# Fitting a nanobody to a sensory rhodopsin transducer

A surface that mixes hydrophobic and charged groups poses a chemical problem: a binder must cover the greasy side chains without stripping water from polar groups that it cannot pair. The site considered here, on a sensory rhodopsin transducer from the Terrabacteria group, set isoleucine, leucine and phenylalanine beside lysine, aspartate and exposed backbone.

Target sequence: MPEGHGHRVWIIPDGYIPSTSSDAIGPSGYISHESLCILNDGTEPAHCTLDIFFEDREPIKGIKFTVDAERSLHLRLDKLTADDGSPLIPRDTCYSLRITSDRNIVVQHSRLDVTQPNEALFTTIAYHAD

Starting nanobody: QVQLQESGGGLVQAGGSLRLSCAASGNLSRHLYMGWYRQAPGKEREFVAAIIGETYTNYADSVKGRFTISRDNAKNTVYLQMNSLKPEDTAVYYCASEGTDYWGQGTQVTVSS

Computed backbone of the complex, before any changes:
């Protein structure tokens, strides 16, 4: 079976979800958030792990997920929930991500910042470390 | 469109067990976050348990060791196994997807002393 394109280890060093309450909405009708966008163009499922690293606290490791064969997956990082119902990744907190996979994938990271009326969007392909 | 339907609630004696189910319409494997919340009369809805991805689980302190969340993506279903039930667990239990963007209608759990 042909292996998909991309790599098996991906790093996003600069994660940051700007400070808006879940009720704060910019002119676009969105709240500030970050997303991971992942493609598996191979013919086998990709079994992945997400690890989250912080400046001032222990990492959160071992979040397993699957990107099905010939599918994309889009994940809202601001929607992950901790054990007290609060965001797993606190707002206004620098974090980094490591995604590992048993198959080749391609990883993209995006941020929408609606703290200012002009609303800032950026995106980048993640760094592949293998 | 994701639609969520809870089932498995009912009346149970303290110390008993129930298993709640949340059936999803659509491909559950595309939803990284699934969770259970509950709301007792006159109180705000509170977090109970979450599963992130396939195996990473979080629990409210009040239910740790008694409740277990799990998911079966082939059946498009999330479960909440509730053991050692207490009267204070009495509430309407809600399934949630993608943070709290999608909710089910809720299922009533009543624990008698």
């Amino acid at each position: 079976m042909p292996e998909g394109h991309g790599h098996r280890v991906w790093i996003i060093p600069d994660g940051y979800i700007p400070s808006t309450s879940s009720d704060a909405i910019g002119p676009s009708g969105y709240i500030s958030h970050e997303s991971l966008c992942i493609l598996n163009d191979g013919t086998e499922p990709a079994h992945c792990t997400l690890d989250i690293f912080f400046e001032d606290r222990e990492p959160i490791k071992g979040i397993k997920f699957t990107v099905d064969a010939e599918r994309s997956l889009h994940l809202r990082l601001d929607k992950l929930t901790a054990d007290d119902g609060s965001p797993l990744i606190p707002r206004d907190t620098c974090y980094s991500l490591r995604i590992t996979s048993d198959r080749n994938i391609v990883v993209q990271h995006s941020r929408l910042d609606v703290t200012q009326p002009n609303e800032a969007l950026f995106t980048t392909i993640a760094y592949h470390a293998d | 469109q994701v639609q969520l339907q809870e089932s498995g609630g009912g009346l149970v004696q303290a110390g008993g067990s129930l298993r709640l189910s949340c059936a999803a319409s659509g491909n559950l494997s595309r939803h990284l976050y699934m969770g259970w919340y509950r709301q007792a009369p006159g109180k705000e809805r509170e977090f109970v348990a979450a599963i992130i991805g396939e195996t990473y689980t979080n629990y409210a302190d009040s239910v740790k060791g008694r409740f277990t969340i799990s998911r079966d993506n082939a059946k498009n279903t999330v479960y909440l196994q509730m053991n050692s039930l207490k009267p204070e667990d009495t509430a309407v239990y809600y399934c949630a997807s993608e943070g709290t963007d999608y909710w089910g209608q809720g299922t009533q759990v009543t624990v008698s002393s």

All structures and binding outcomes here came from prediction, not measurement. Numbering is sequential along each chain, not by an antibody scheme, and residues belong to the binder unless assigned to the target.

In the starting model, Leu32 of CDR1 and Ile52 and Tyr56 of CDR2 covered hydrophobic side chains. Framework Phe47 lay against the target loop from Ala82 to Gly85, and binder Lys64 formed a salt bridge with target Asp83. At each step, a script chose substitutions in the working design, meaning the best one so far.

## Step 1: G53L, Y56H and E98I

In CDR2, Gly53 grazed target Lys64 and Phe65, and Tyr56 rested on target Ile60 and Ile63. Glu98 of CDR3 brushed target Lys79. Compared with the working design, the variant showed a large loss of predicted affinity. It could not be placed reliably on the target and was discarded, with no single substitution identifiable as the cause.

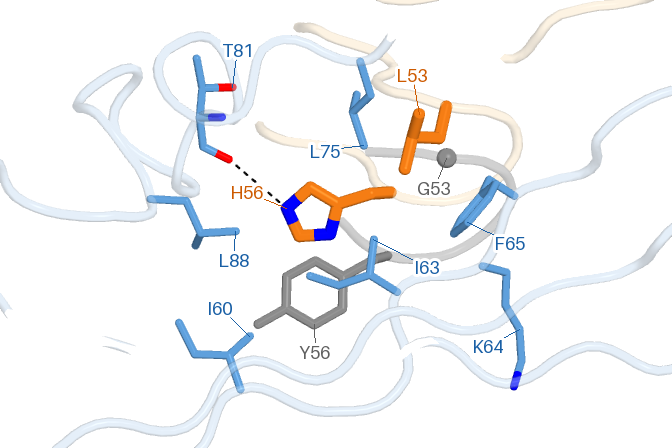
Y56H and G53L near target Ile60, Ile63, Lys64 and Phe65, with old side chains gray, new ones orange and target residues blue. These views use one predicted model apiece and draw its polar contacts as dashes; only those that persist from model to model count as bonds in the text.

## Step 2: Y33W

Tyr33 of CDR1 lay against Thr81 in a target loop. With tryptophan there, predicted binding went up, and the variant became the working design. Trp33 contacted target Leu80 as well as Thr81 and hydrogen-bonded to the latter. The broader indole probably suited this junction of hydrophobic and polar surface.

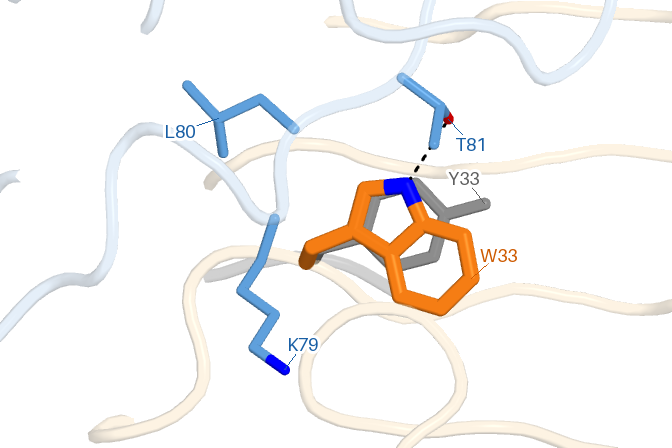
Y33W beside target Lys79, Leu80 and Thr81.

## Step 3: L32E, W33Y and Y56D

Leu32 nestled against target Phe65, Leu75 and Leu80, Trp33 against target Leu80 and Thr81, and Tyr56 against the two target isoleucines. With these substitutions installed, the nanobody was predicted to be a far inferior binder and was dropped. No dependable complex emerged, plausibly because carboxylates are costly to bury against hydrocarbon.

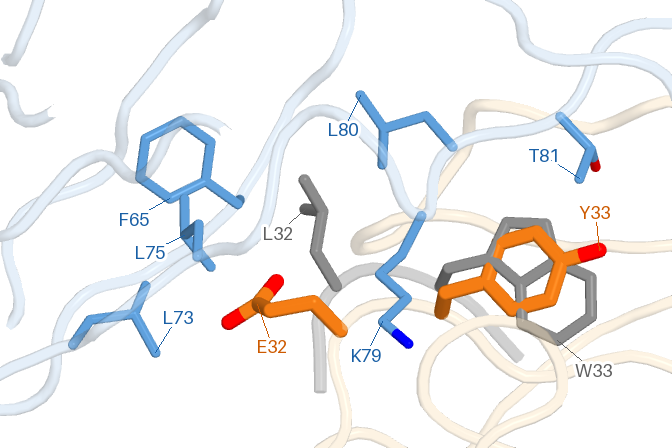
W33Y and L32E, overlaid on the earlier pose, near target Phe65, Leu75, Leu80 and Thr81.

## Step 4: I52M, N58D and Y59L

In CDR2, Ile52 contacted target Ile63 and Leu80. Asn58 hydrogen-bonded to the backbone of target Thr81, and the Tyr59 backbone to target Asp83. The combination was predicted to weaken binding greatly and was not kept. Its placement was uncertain, but repulsion between Asp58 and target Asp83 may have contributed.

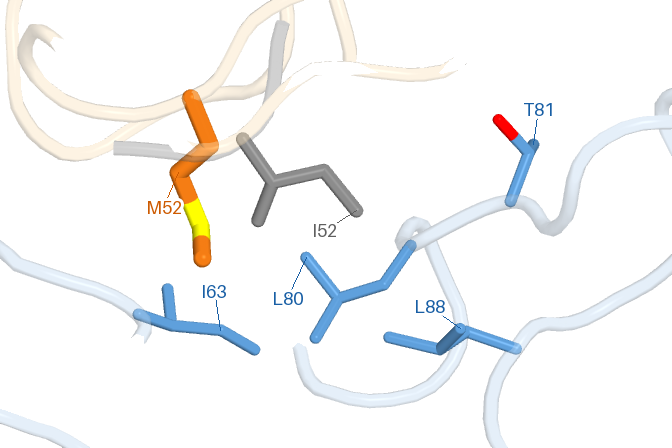
I52M, overlaid on the earlier pose, near target Ile63 and Leu80.

## Step 5: E98S

Glu98 made only glancing contact with target Lys79. The computed result for serine was much weaker binding, so glutamate stayed. The variant had no reliable pose, which so slight a contact did not explain. Longer-range charge attraction or an effect on CDR3 shape remained possibilities.

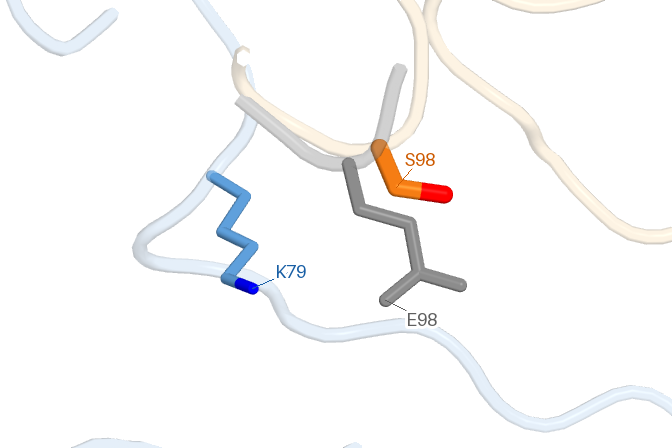
E98S near target Lys79.

## Step 6: Y56F, Y59V and E98Q

Tyr56 covered target Ile60 and Ile63, Tyr59 bonded through its backbone to target Asp83, and Glu98 skimmed target Lys79. In this variant, predicted recognition of the target was poorer, and the working design stood. Phe56 kept both isoleucine contacts and Gln98 still brushed the lysine, but Val59 lacked the hydrogen bond. That loss, the missing hydroxyl or the neutralized charge could have been responsible.

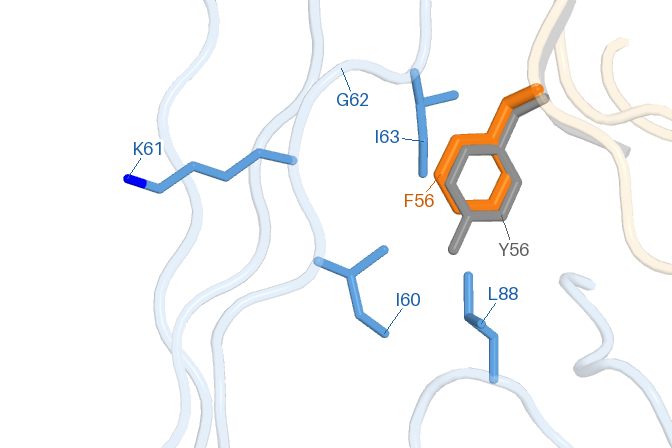
Y56F beside target Ile60 and Ile63.

## Step 7: L32H, E54R and Y59F

Leu32 occupied the hydrophobic patch, and Tyr59 adjoined target Asp83. Glu54 of CDR2 paired backbone to backbone with target Lys64 and hydrogen-bonded to target Thr66. Against the working design, the variant showed a steep loss of computed affinity and was rejected. With no trustworthy complex, reasons were conjectural: histidine brought polarity to the patch, and arginine put positive charge near a target lysine.

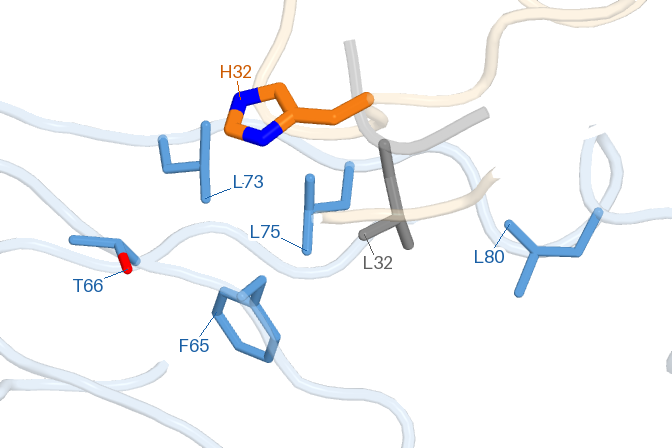
L32H, overlaid on the earlier pose, near target Phe65, Leu75 and Leu80.

## Step 8: I52K, E54F and N58R

Ile52 spanned target Ile63 and Leu80, while Glu54 and Asn58 hydrogen-bonded to the target's strand and loop, respectively. Predicted binding fell sharply, and the variant, lacking a clear pose, was discarded. Burying lysine while replacing two polar contact residues was probably unfavorable.

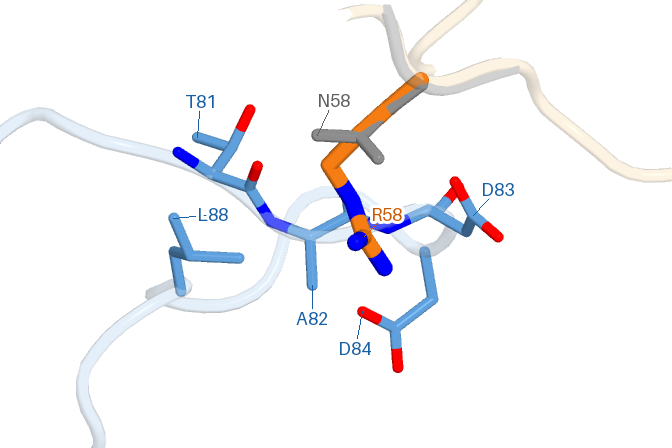
N58R, overlaid on the earlier pose, near target Thr81, Ala82 and Asp83.

## Step 9: A50G, G99R and D101S

Ala50 of CDR2 lightly touched target Thr81. In CDR3, Gly99 grazed target Lys79, and Asp101 formed a salt bridge with it. The resulting nanobody was expected to be a much poorer binder and was set aside. Its position was unresolved, but removing an acid and adding a base near this lysine may have turned attraction into repulsion.

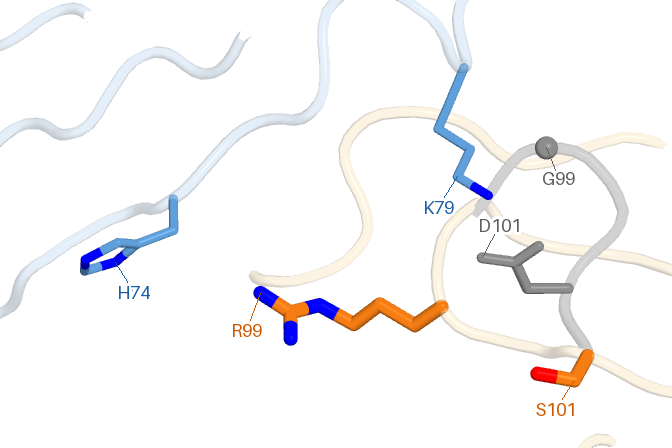
G99R and D101S, overlaid on the earlier pose, near target His74 and Lys79.

## Step 10: E54P, Y59R and D101P

Glu54 and Tyr59 made backbone hydrogen bonds to target Lys64 and Asp83, respectively, and Asp101 paired with target Lys79. These substitutions were predicted to weaken binding severely, gave no credible complex and were dropped. Proline lacks an amide hydrogen and restricts the backbone, so it may have disrupted strand pairing as well as removing the salt bridge.

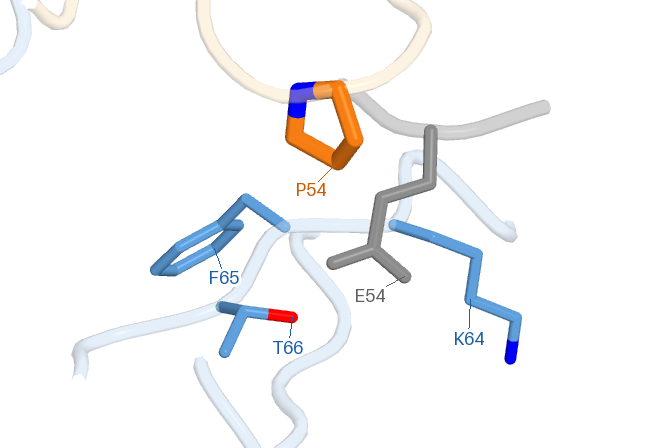
E54P beside target Lys64, Phe65 and Thr66.

## Step 11: L32F, G53Q and E98N

Leu32 met target Phe65, Leu75 and Leu80, Gly53 skirted the target strand from Ile63 to Phe65, and Glu98 lay near target Lys79. Computed binding was far weaker, leaving the working design unchanged. No reliable pose was available, and the three effects could not be separated.

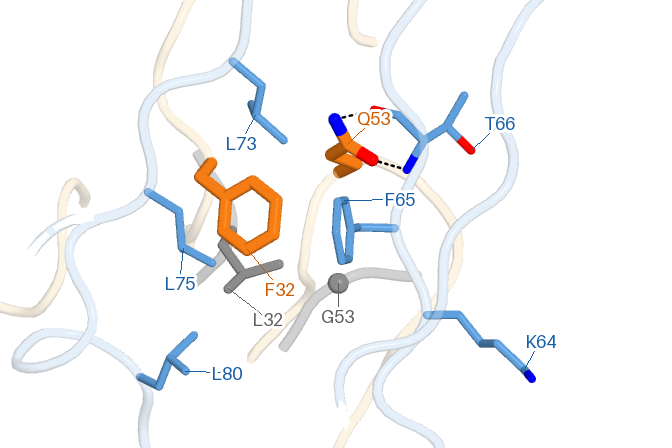
L32F and G53Q near target Lys64, Phe65, Leu73 and Leu75.

## Step 12: Y56V

Tyr56 lay across target Ile60 and Ile63. In the valine variant, predicted recognition was much poorer, so tyrosine stayed. The complex was poorly defined, whereas the Phe56 variant had kept both contacts. A short, branched side chain probably could not replace the reach of a ring.

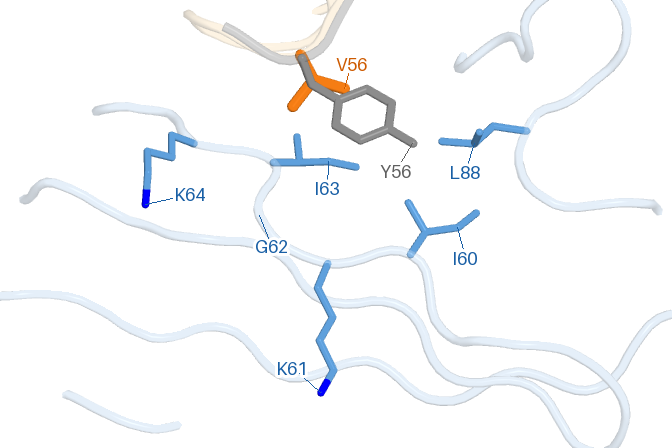
Y56V, overlaid on the earlier pose, near target Ile60 and Ile63.

## Step 13: G53D, Y56V and G99E

Gly53 bordered the target strand, Tyr56 covered its isoleucines, and Gly99 brushed target Lys79. The variant showed a large loss of modelled affinity, had no settled placement and was rejected. Y56V alone had done similar damage, so little could be inferred about the glycines.

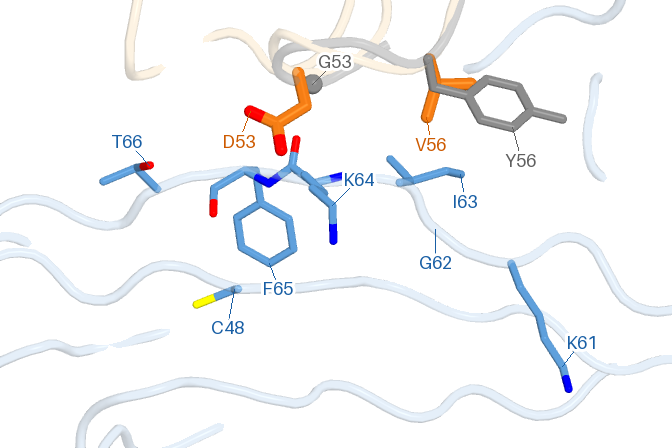
Y56V and G53D, overlaid on the earlier pose, near target Ile63, Lys64 and Phe65.

## Step 14: R30S, L32F and W33Y

In CDR1, Arg30 grazed target Leu73, His74 and Leu75, Leu32 sat on the hydrophobic patch, and Trp33 engaged target Leu80 and Thr81. Predicted binding rose, and all three substitutions entered the working design.

Ser30 made no persistent contact, while Phe32 kept leucine's partners and added target Leu73. Tyr33 now made the same contacts as tryptophan, so these did not require an indole. Wider hydrophobic coverage was a plausible, though not isolated, cause. L32F had also appeared in step 11, suggesting that the loss there depended on the accompanying residues.

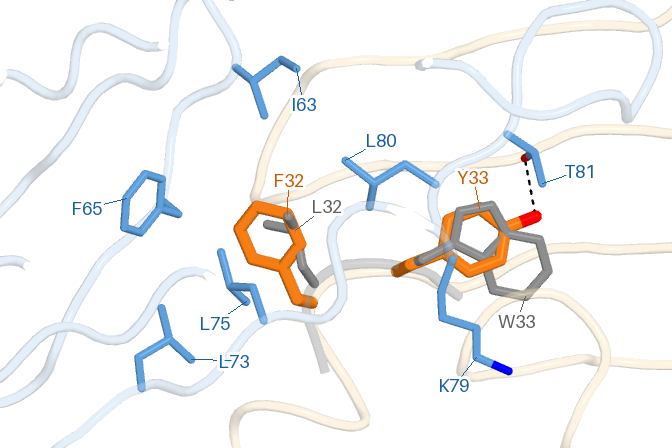
L32F and W33Y near target Phe65, Leu73, Leu75, Leu80 and Thr81.

## Step 15: L28F, Y33Q and T55D

Leu28 of CDR1 had no lasting target contact, Tyr33 engaged target Leu80 and Thr81, and Thr55 of CDR2 just reached target Lys64. With these substitutions installed, the nanobody was predicted to be a far superior binder and became the working design.

Gln33 preserved tyrosine's contacts and added hydrogen bonds to the backbone of target Lys79 and Thr81. Asp55 formed a salt bridge with target Lys64, and Phe47 gained contact with target Thr81. Phe28 found no consistent partner. The flexible amide and complementary charge probably helped, although neither was tested alone.

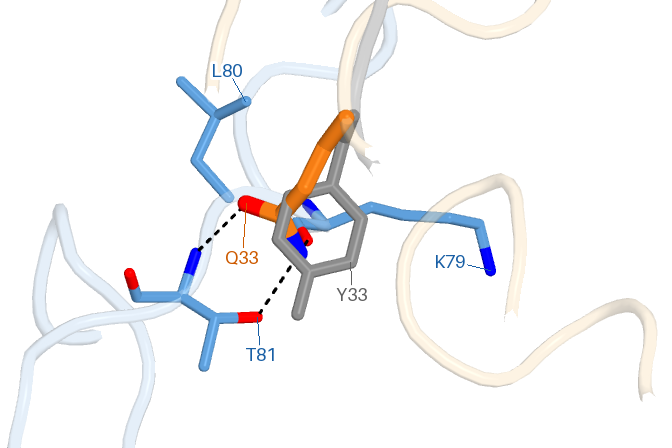
Y33Q beside target Lys79, Leu80 and Thr81.

## L28F, R30S, L32F, Y33Q and T55D together

The best design carried these five substitutions and was predicted to bind far better than the starting nanobody, with a confidently modelled interface.

Final sequence: QVQLQESGGGLVQAGGSLRLSCAASGNFSSHFQMGWYRQAPGKEREFVAAIIGEDYTNYADSVKGRFTISRDNAKNTVYLQMNSLKPEDTAVYYCASEGTDYWGQGTQVTVSS

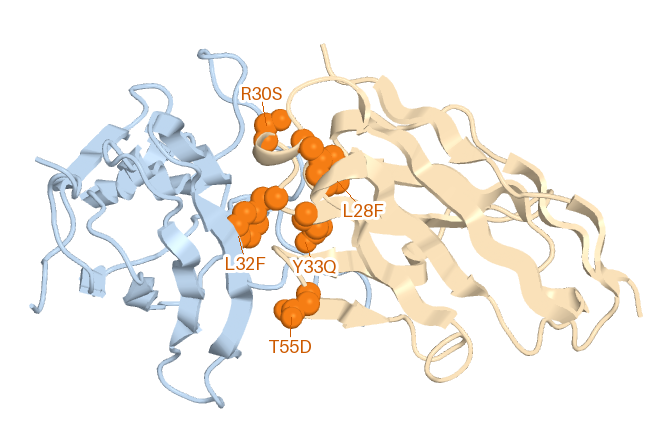
The whole final complex, with the target pale blue, the binder pale orange and side chains that differ from the start as orange spheres.

The predictions favored a hydrophobic center: Phe32 against target Ile63, Phe65, Leu73, Leu75 and Leu80, Ile52 alongside it, and an aromatic ring at position 56 over target Ile60 and Ile63. Around this center they favored hydrogen bonding, with Glu54 along the target strand and the amides Gln33 and Asn58 meeting the target backbone around Thr81, where Phe47 also packed. Opposite charges completed the interface, pairing binder Asp55 with target Lys64, binder Asp101 with target Lys79, and binder Lys64 with target Asp83.

The clearest substitutions to avoid were Y56V and E98S, each predicted to be very damaging alone. The predictions also disfavored charge at positions 32, 52 and 56, and replacement of Glu54, Asn58 or Asp101, although that evidence came only from combined substitutions.